Researcher: The target is a PD-(D/E)XK nuclease family protein from the Terrabacteria group, possibly just one domain of it.

Target sequence: MTTQTYTLSKLQMFDECPQKYKLCYIDKVHIIENINNSASQKGNNLHNLINYYLKGMDVSRLISALTPQEKLLWHNFITSDVKNYKFVSSEYSFNLKLDEYWLTGRIDALFEYGGDYIILDWKTGENFLPENVKFQTSFYLLCMYEILKSKNLIKKPEELSLNYMDLTSDSIVKIKFDEDSYMQYKNLILTIINKINEGKNFFCNKTSKCKLCKYYRACPYL

Starting minibinder: RRREFLFSVRFDGFQIEVYVSRRHLRDLGDDDFARAFFFAALFLRRFNGLTEDEFLRLFRRALR

Co-folded model of the target and the binder:
């Protein structure tokens, strides 16, 4: 069985630059690069602790192993409004069939409150906002709305929110979309997928970021 | 209670609500807007795909 799966990363790369997508996923140009792992490791420790806590595991040993800074972030999490919400799932991986295509992803957590659903995405300072926050937000709201609607758990897009929680500053951004924007972003995602499947050469979106593109030397337009 | 509602805006079909910690509001030594609202400012800038200069111009107009 061939898996034709579309992730946030694939779709976002095409939206950013169709030529970059082609070099990466179609031509499969291999670029040797140095990868910075330190930030992801630190965020993973606290991120994992929160996940285990939400799942009901005993995390007392993990708490005692936190640095003083991590303990502050942990405190900001456990004293937040999250304690008042009904837990549904954490590190929730989804597979959504949209038309004939499969969209896959993972959210940090899903909660229910008063008949509404809340996607929670927490930031620890070692993980941070993407450059295109609107695209990420659109992708997760679209996917989770389709899933929850298909399960008859919600009827309107306004019954779902995505909450970005910054544990460092102890701040929250809550985002909802409506029926019109749901349809707009659904059509955008399907348009991107359809363009990818047409299999034609992809033009370059030349920007100042091209000098930082890992495909700079391989790109025919540069 | 701990978090103060800062503002709400509707943009590109999204309803966006921002809440910041009351503690961070009180910790401003000099009234440095960027420090107190760093995450919210970064979020809105990246949500709108704006440069720092474009965001500052738009934000000042919204305050009126």
């Amino acid at each position: 069985m061939t898996t034709q799966t579309y992730t946030l990363s694939k779709l976002q790369m095409f939206d950013e630059c169709p030529q970059k997508y082609k070099l990466c996923y179609i031509d499969k140009v291999h670029i040797i690069e140095n990868i910075n792992n330190s930030a992801s490791q630190k965020g993973n420790n606290l991120h994992n602790l929160i996940n285990y806590y939400l799942k009901g595991m005993d995390v007392s040993r993990l708490i005692s192993a936190l640095t003083p800074q991590e303990k502050l972030l942990w405190h900001n999490f456990i004293t937040s409004d999250v304690k008042n919400y009904k837990f549904v799932s954490s590190e929730y991986s989804f597979n959504l069939k949209l038309d004939e295509y499969w969209l896959t992803g993972r959210i940090d957590a899903l909660f229910e409150y008063g008949g509404d659903y809340i996607i929670l995405d927490w930031k620890t300072g070692e993980n941070f906002l993407p450059e295109n926050v609107k695209f990420q937000t659109s992708f997760y709201l679209l996917c989770m709305y389709e899933i929850l609607k298909s399960k008859n758990l919600i009827k309107k897009p306004e019954e779902l929110s995505l909450n970005y929680m910054d544990l460092t500053s102890d701040s929250i951004v809550k985002i909802k979309f409506d029926e019109d924007s749901y349809m707009q972003y659904k059509n955008l995602i399907l348009t991107i997928i359809n363009k990818i499947n047409e299999g034609k050469n992809f033009f370059c979106n030349k920007t100042s970021k091209c000098k930082l593109c890992k495909y700079y030397r391989a790109c025919p337009y540069l | 209670r701990r978090r103060e509602f800062l503002f709400s805006v509707r943009f590109d079909g999204f309803q966006i609500e921002v809440y910041v910690s009351r503690r961070h509001l009180r910790d401003l030594g000099d009234d440095d807007f960027a420090r107190a609202f760093f995450f919210a400012a970064l979020f809105l800038r990246r949500f709108n795909g704006l440069t720092e200069d474009e965001f500052l111009r738009l934000f000042r107009r919204a305050l009126r």

Where is the site?

Modeller: It spans a target strand, roughly Asp170 to Phe177, and nearby helices and loops. The binder, numbered 1 to 64, lays its second strand alongside and brings its second helix against the neighbouring surface; higher residue numbers belong to the target. Every structure and effect here is a prediction, with no measurement behind it.

Researcher: The starting design is our incumbent. What about tyrosine in place of Arg10 and tryptophan in place of Gln15, on the binder's strands?

Modeller: The mutant is about level by the score, so the incumbent stays. A salt bridge to the target's Asp178 becomes a hydrogen bond. Position 15 still pairs with Lys176 through its backbone, which needs no particular side chain.

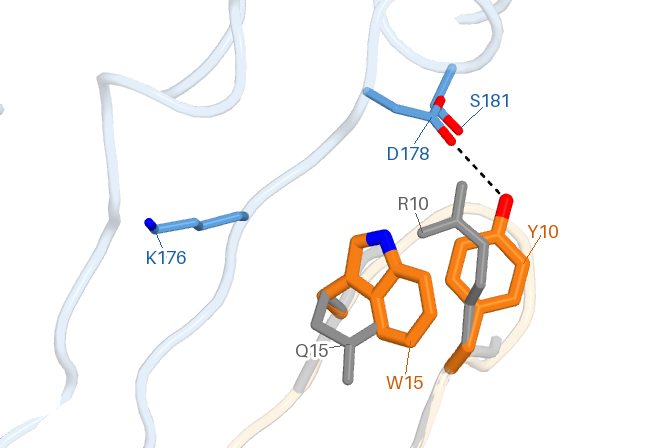
Tyrosine in place of Arg10 and tryptophan in place of Gln15 near Lys176 and Asp178, with old side chains gray, new ones orange and target residues blue. The close-ups each come from a single predicted structure, whose polar contacts are dashed; the discussion ignores those that don't recur across predictions.

Researcher: And threonine in place of Val20 with asparagine in place of Ser21, in the second strand?

Modeller: Predicted binding is essentially unchanged, and neither is kept. Thr20 hydrogen-bonds to the target's Ser171, which valine only grazed, and Asn21 adds hydrogen bonds to Asp170. These may merely replace bonds to water.

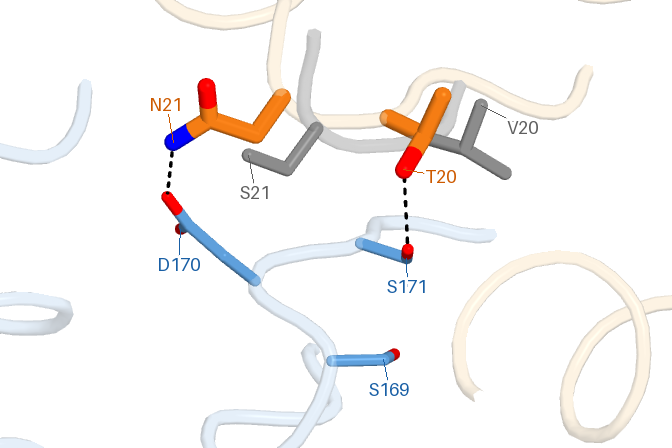
Threonine in place of Val20 and asparagine in place of Ser21, beside Asp170 and Ser171.

Researcher: How about tyrosine in place of both Ile16, in that strand, and Phe39, in the second helix?

Modeller: That is predicted to destabilize the complex severely. Ile16 rested on the target's Ile175, and Phe39 on Leu129, Asp166 and Val173. The mutant cannot be placed reliably, so its contacts are unknown; extra bulk or a buried hydroxyl might be responsible.

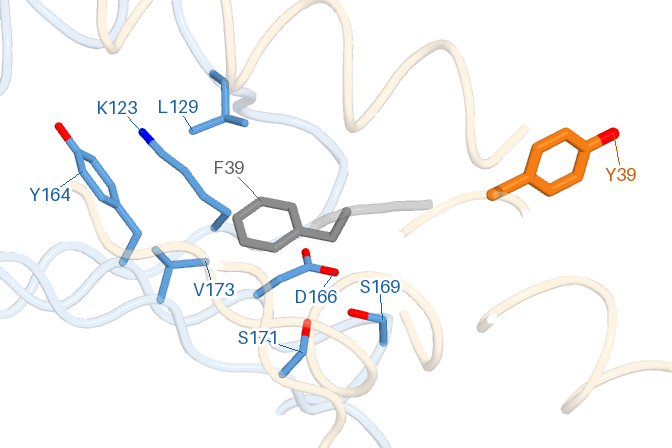
Tyrosine in place of Phe39, overlaid on the earlier design's pose near Leu129, Asp166 and Val173.

Researcher: What of tryptophan in place of Glu17, on the strand, and isoleucine in place of Phe43, on the helix?

Modeller: By the score it is far inferior, with no trustworthy binding arrangement. Glu17 paired with the target's Lys174 through its backbone, while Phe43 covered Leu129, Val133, Tyr164, Val173 and Ile175. A shorter, branched side chain may underfill that hydrophobic patch, though the tryptophan could also matter.

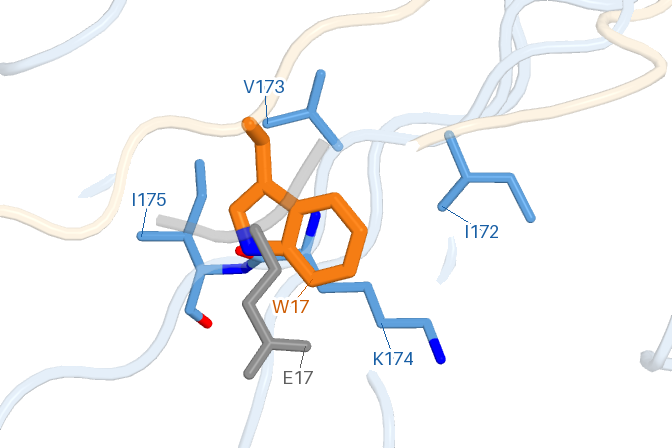
Tryptophan in place of Glu17, overlaid on the earlier design's pose beside Ile172 and Lys174.

Researcher: Suppose we put leucine in place of Arg10 and tyrosine in place of Phe14, early in the second strand.

Modeller: The score hardly moves, and the incumbent stands. Leu10 gives up the Asp178 salt bridge, suggesting it is dispensable. Tyr14 stays against the target's Lys134, Ile175 and Phe177 and hydrogen-bonds to Ser138, but loses Thr137, Leu141 and Tyr185. Either ring seems tolerated.

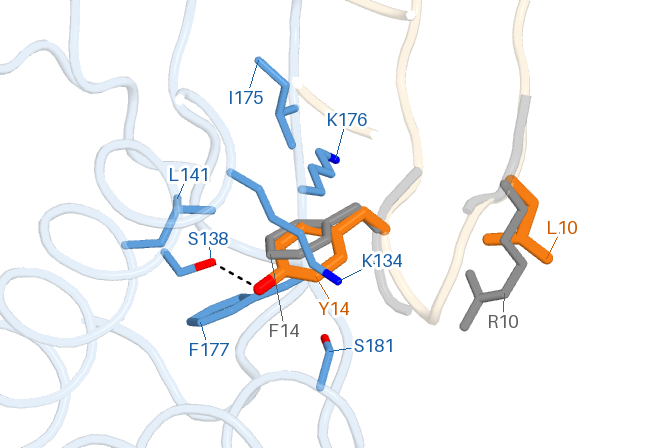
Leucine in place of Arg10 and tyrosine in place of Phe14, with Lys134, Ser138, Ile175 and Phe177.

Researcher: And arginine in place of His24, in the first helix, with glutamine in place of Phe43?

Modeller: The pair is predicted to impair binding. Arg24 still touches the target's Ser169 but loses histidine's hydrogen bond to it. Gln43 meets Phe128 and hydrogen-bonds to Leu129's backbone, leaving the rest of the hydrophobic patch. An amide is probably poor cover for that surface.

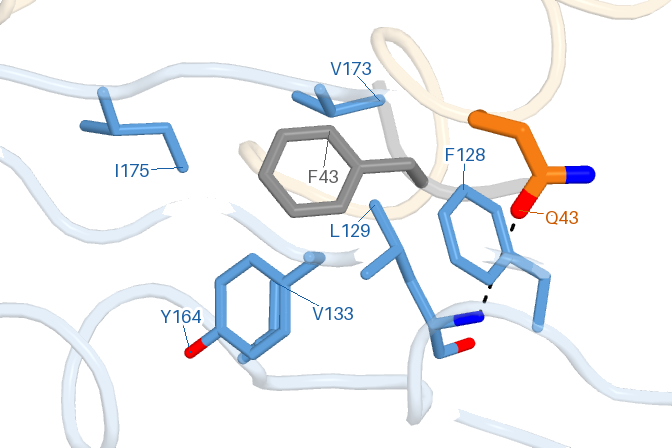
Glutamine in place of Phe43, among Phe128, Leu129, Val133 and Val173.

Researcher: What happens with threonine in place of Gln15 and arginine in place of Phe38, in the second helix?

Modeller: They are predicted to boost binding greatly, and this mutant becomes the incumbent. The contacts don't explain it: position 15 keeps its backbone pairing with the target's Lys176, and neither residue at 38 holds a steady target contact. Threonine suits strands and arginine suits exposed surfaces, so the binder's own fold may benefit.

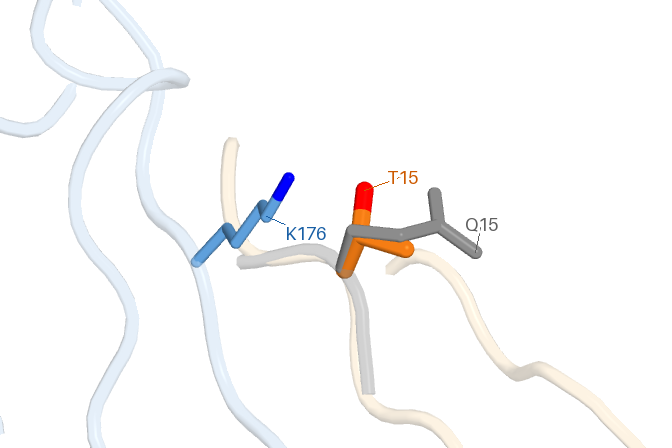
Threonine in place of Gln15, opposite Lys176.

Researcher: Then tyrosine in place of Arg3, in the first strand, with proline in place of Ser21?

Modeller: This one is superior by the score, and both changes carry forward. Tyr3 gives up arginine's salt bridge to the target's Asp170 but hydrogen-bonds to it, stays against Ile172 and reaches Ser80 and Asp81. Pro21 still touches Asp170, without serine's backbone hydrogen bond. Broader ring contact or a stiffer backbone could account for the gain.

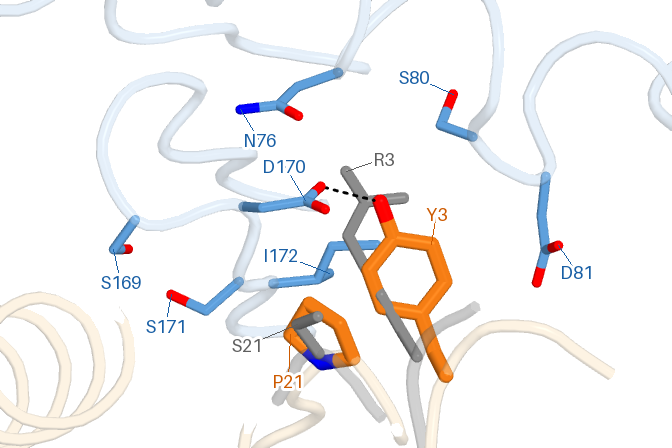
Tyrosine in place of Arg3 and proline in place of Ser21, near Ser80, Asp81, Asp170 and Ile172.

Researcher: In the second helix, what about proline in place of Leu42 and methionine in place of Arg46?

Modeller: Binding is predicted to diminish sharply. Met46 touches the target's Glu131 and Val133, but lacks arginine's salt bridge to Glu131 and hydrogen bond to Leu129's backbone. Pro42 still meets Leu129, yet proline tends to disrupt helices. Either could be costly.

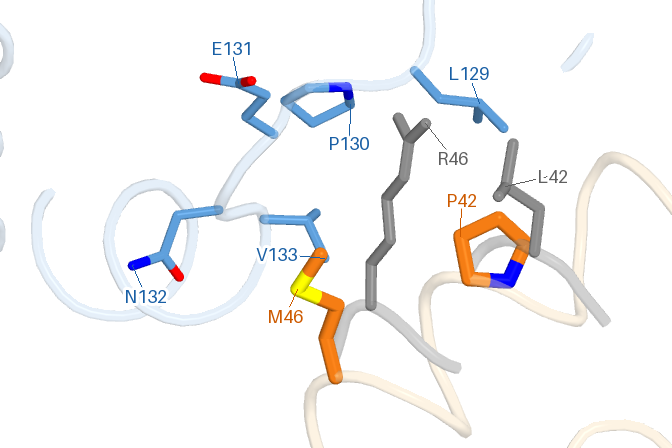
Proline in place of Leu42 and methionine in place of Arg46, beside Leu129, Glu131 and Val133.

Researcher: And glutamine in place of Glu17 with histidine in place of Arg46?

Modeller: The mutant is inferior by the score. Gln17 preserves the pairing with the target's Lys174, while His46 only brushes Pro130, Glu131 and Val133. The salt bridge and the bond to Leu129 vanish again, suggesting that arginine's reach and charge matter.

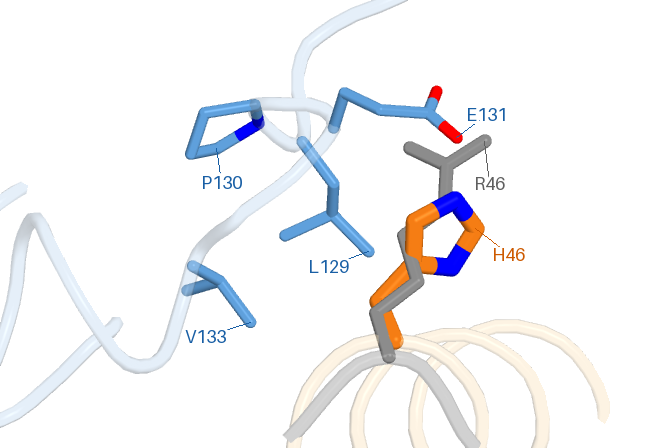
Histidine in place of Arg46, near Pro130, Glu131 and Val133.

Researcher: How does serine in place of Arg2, in the opening loop, fare with glutamine in place of Phe43?

Modeller: The prediction is a strongly destabilized complex. Arg2 hydrogen-bonded to the target's Thr79 and formed a salt bridge with Asp170; short Ser2 merely skims Asp81. Gln43 touches Phe128 and Val173, leaving most of phenylalanine's patch. Two anchors appear to weaken together.

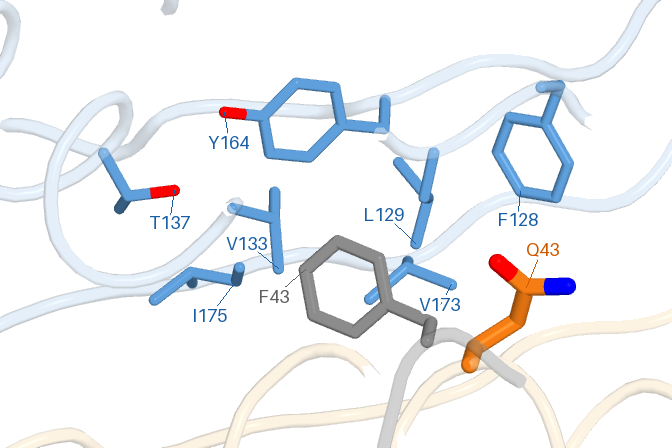
Glutamine in place of Phe43, with Phe128, Leu129, Val173 and Ile175.

Researcher: What about serine in place of Arg1, at the tip, and phenylalanine in place of Val18, in the second strand?

Modeller: Together they are predicted to improve binding, giving a new incumbent. Ser1 hydrogen-bonds to the target's Asp81, where arginine had no lasting contact. Phe18 sits against Val173, which valine hardly reached in the previous incumbent. The ring plausibly fills spare hydrophobic space, but either change could drive the gain.

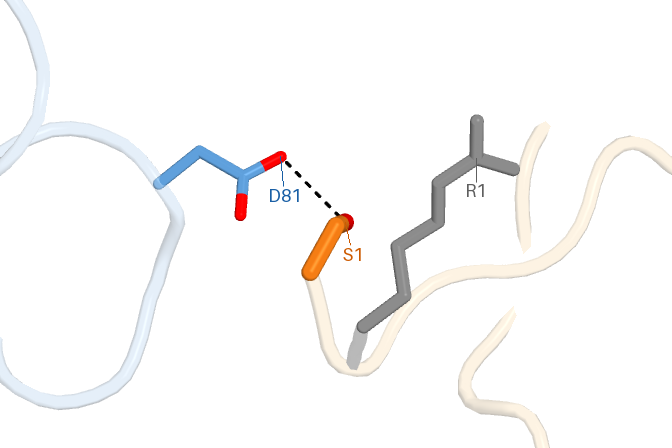
Serine in place of Arg1, beside Asp81.

Researcher: And lysine in place of Arg2 with histidine in place of Phe43?

Modeller: That mutant is markedly inferior by the score. Lys2 retains most of arginine's interactions with the target's Asn76, Thr79 and Asp170. His43 touches Phe128, Leu129 and Val173 but loses Val133, Tyr164 and Ile175, making its smaller, more polar ring the likelier cause.

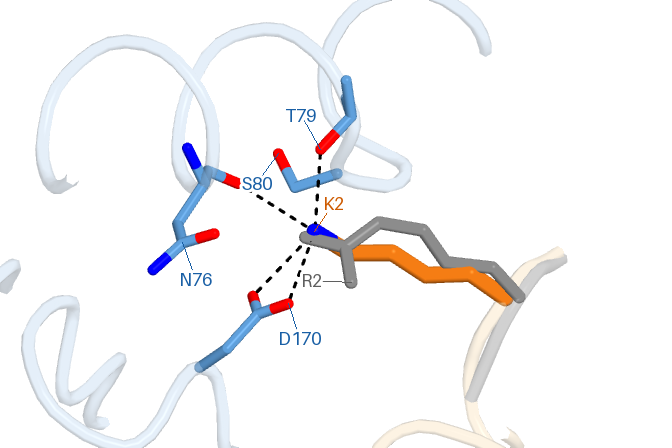
Lysine in place of Arg2, near Asn76, Thr79 and Asp170.

Researcher: What of serine in place of Arg2 with tryptophan in place of Phe47, in the second helix?

Modeller: Those changes are predicted to diminish binding. Trp47 keeps the target's Val133, Lys134 and Thr137 and adds Ile175, while Ser2 loses the hydrogen bonds and the Asp170 salt bridge. That loss probably outweighs any extra packing, though the larger ring may itself fit less well.

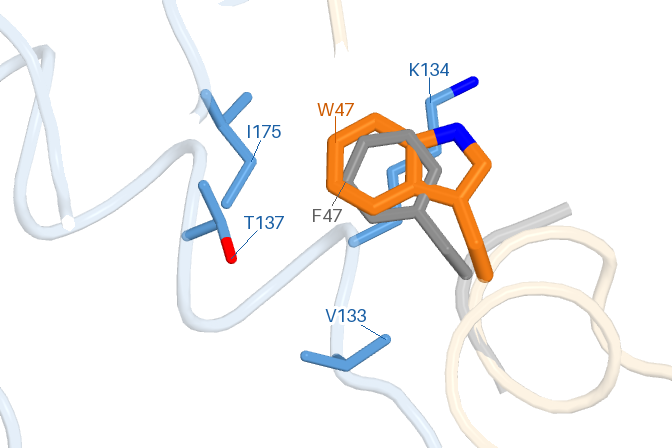
Tryptophan in place of Phe47, against Val133, Lys134, Thr137 and Ile175.

Researcher: And valine in place of Ile16 with histidine in place of Phe43?

Modeller: Heavily impaired binding is predicted. Val16 still meets the target's Ile175, but His43 retains only Leu129 and Val173, and the binder's Arg46 loses its hydrogen bonds to Leu129 and Val133. With its partner change so mild, histidine again looks responsible.

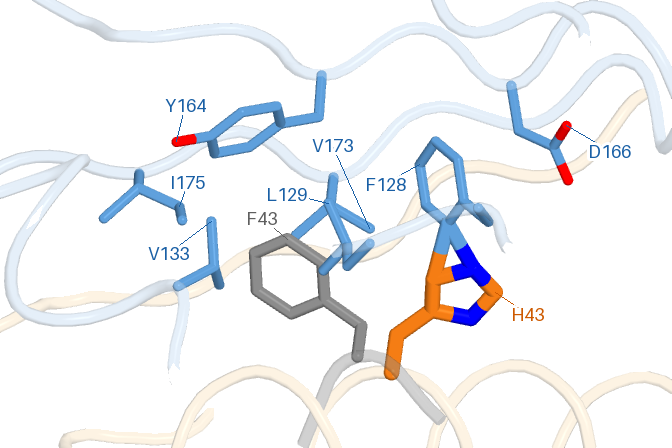
Histidine in place of Phe43, among Leu129, Val133, Tyr164, Val173 and Ile175.

Researcher: Which design is best overall?

Modeller: The incumbent carrying Ser1, Tyr3, Thr15, Phe18, Pro21 and Arg38. It is far superior to the start by the score, and its predicted interface is confident.

Final sequence: SRYEFLFSVRFDGFTIEFYVPRRHLRDLGDDDFARAFRFAALFLRRFNGLTEDEFLRLFRRALR

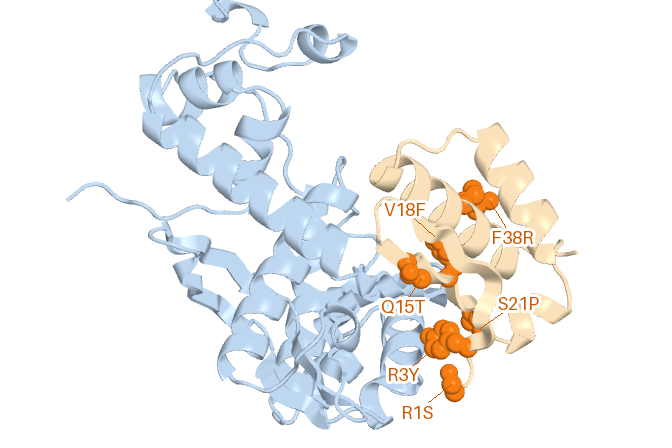
The final complex, with the target pale blue, the binder pale orange and side chains that differ from the start as orange spheres.

Researcher: So what does this target want from a binder?

Modeller: The predictions favor a strand pairing through binder positions 15, 17 and 19 with the target's Lys176, Lys174 and Ile172, supported by hydrophobic side chains at 14, 16, 18, 39 and 47. Phe43 appears central, covering the patch around the target's Leu129, Val133 and Val173. At the rim, they favor long, positive side chains at 2 and 46, facing Asp170 and Glu131. Ser1, Tyr3, Thr15, Pro21 and Arg38 belong to the favored combination, while position 10 seems permissive.

Since changes came in pairs, individual effects remain inferences. Still, the predictions argue against smaller or polar residues at 43, removing the charge at 2 or 46, proline within the second helix, and tyrosines at both 16 and 39. Extra hydrogen bonds at the edge do not by themselves ensure a predicted gain.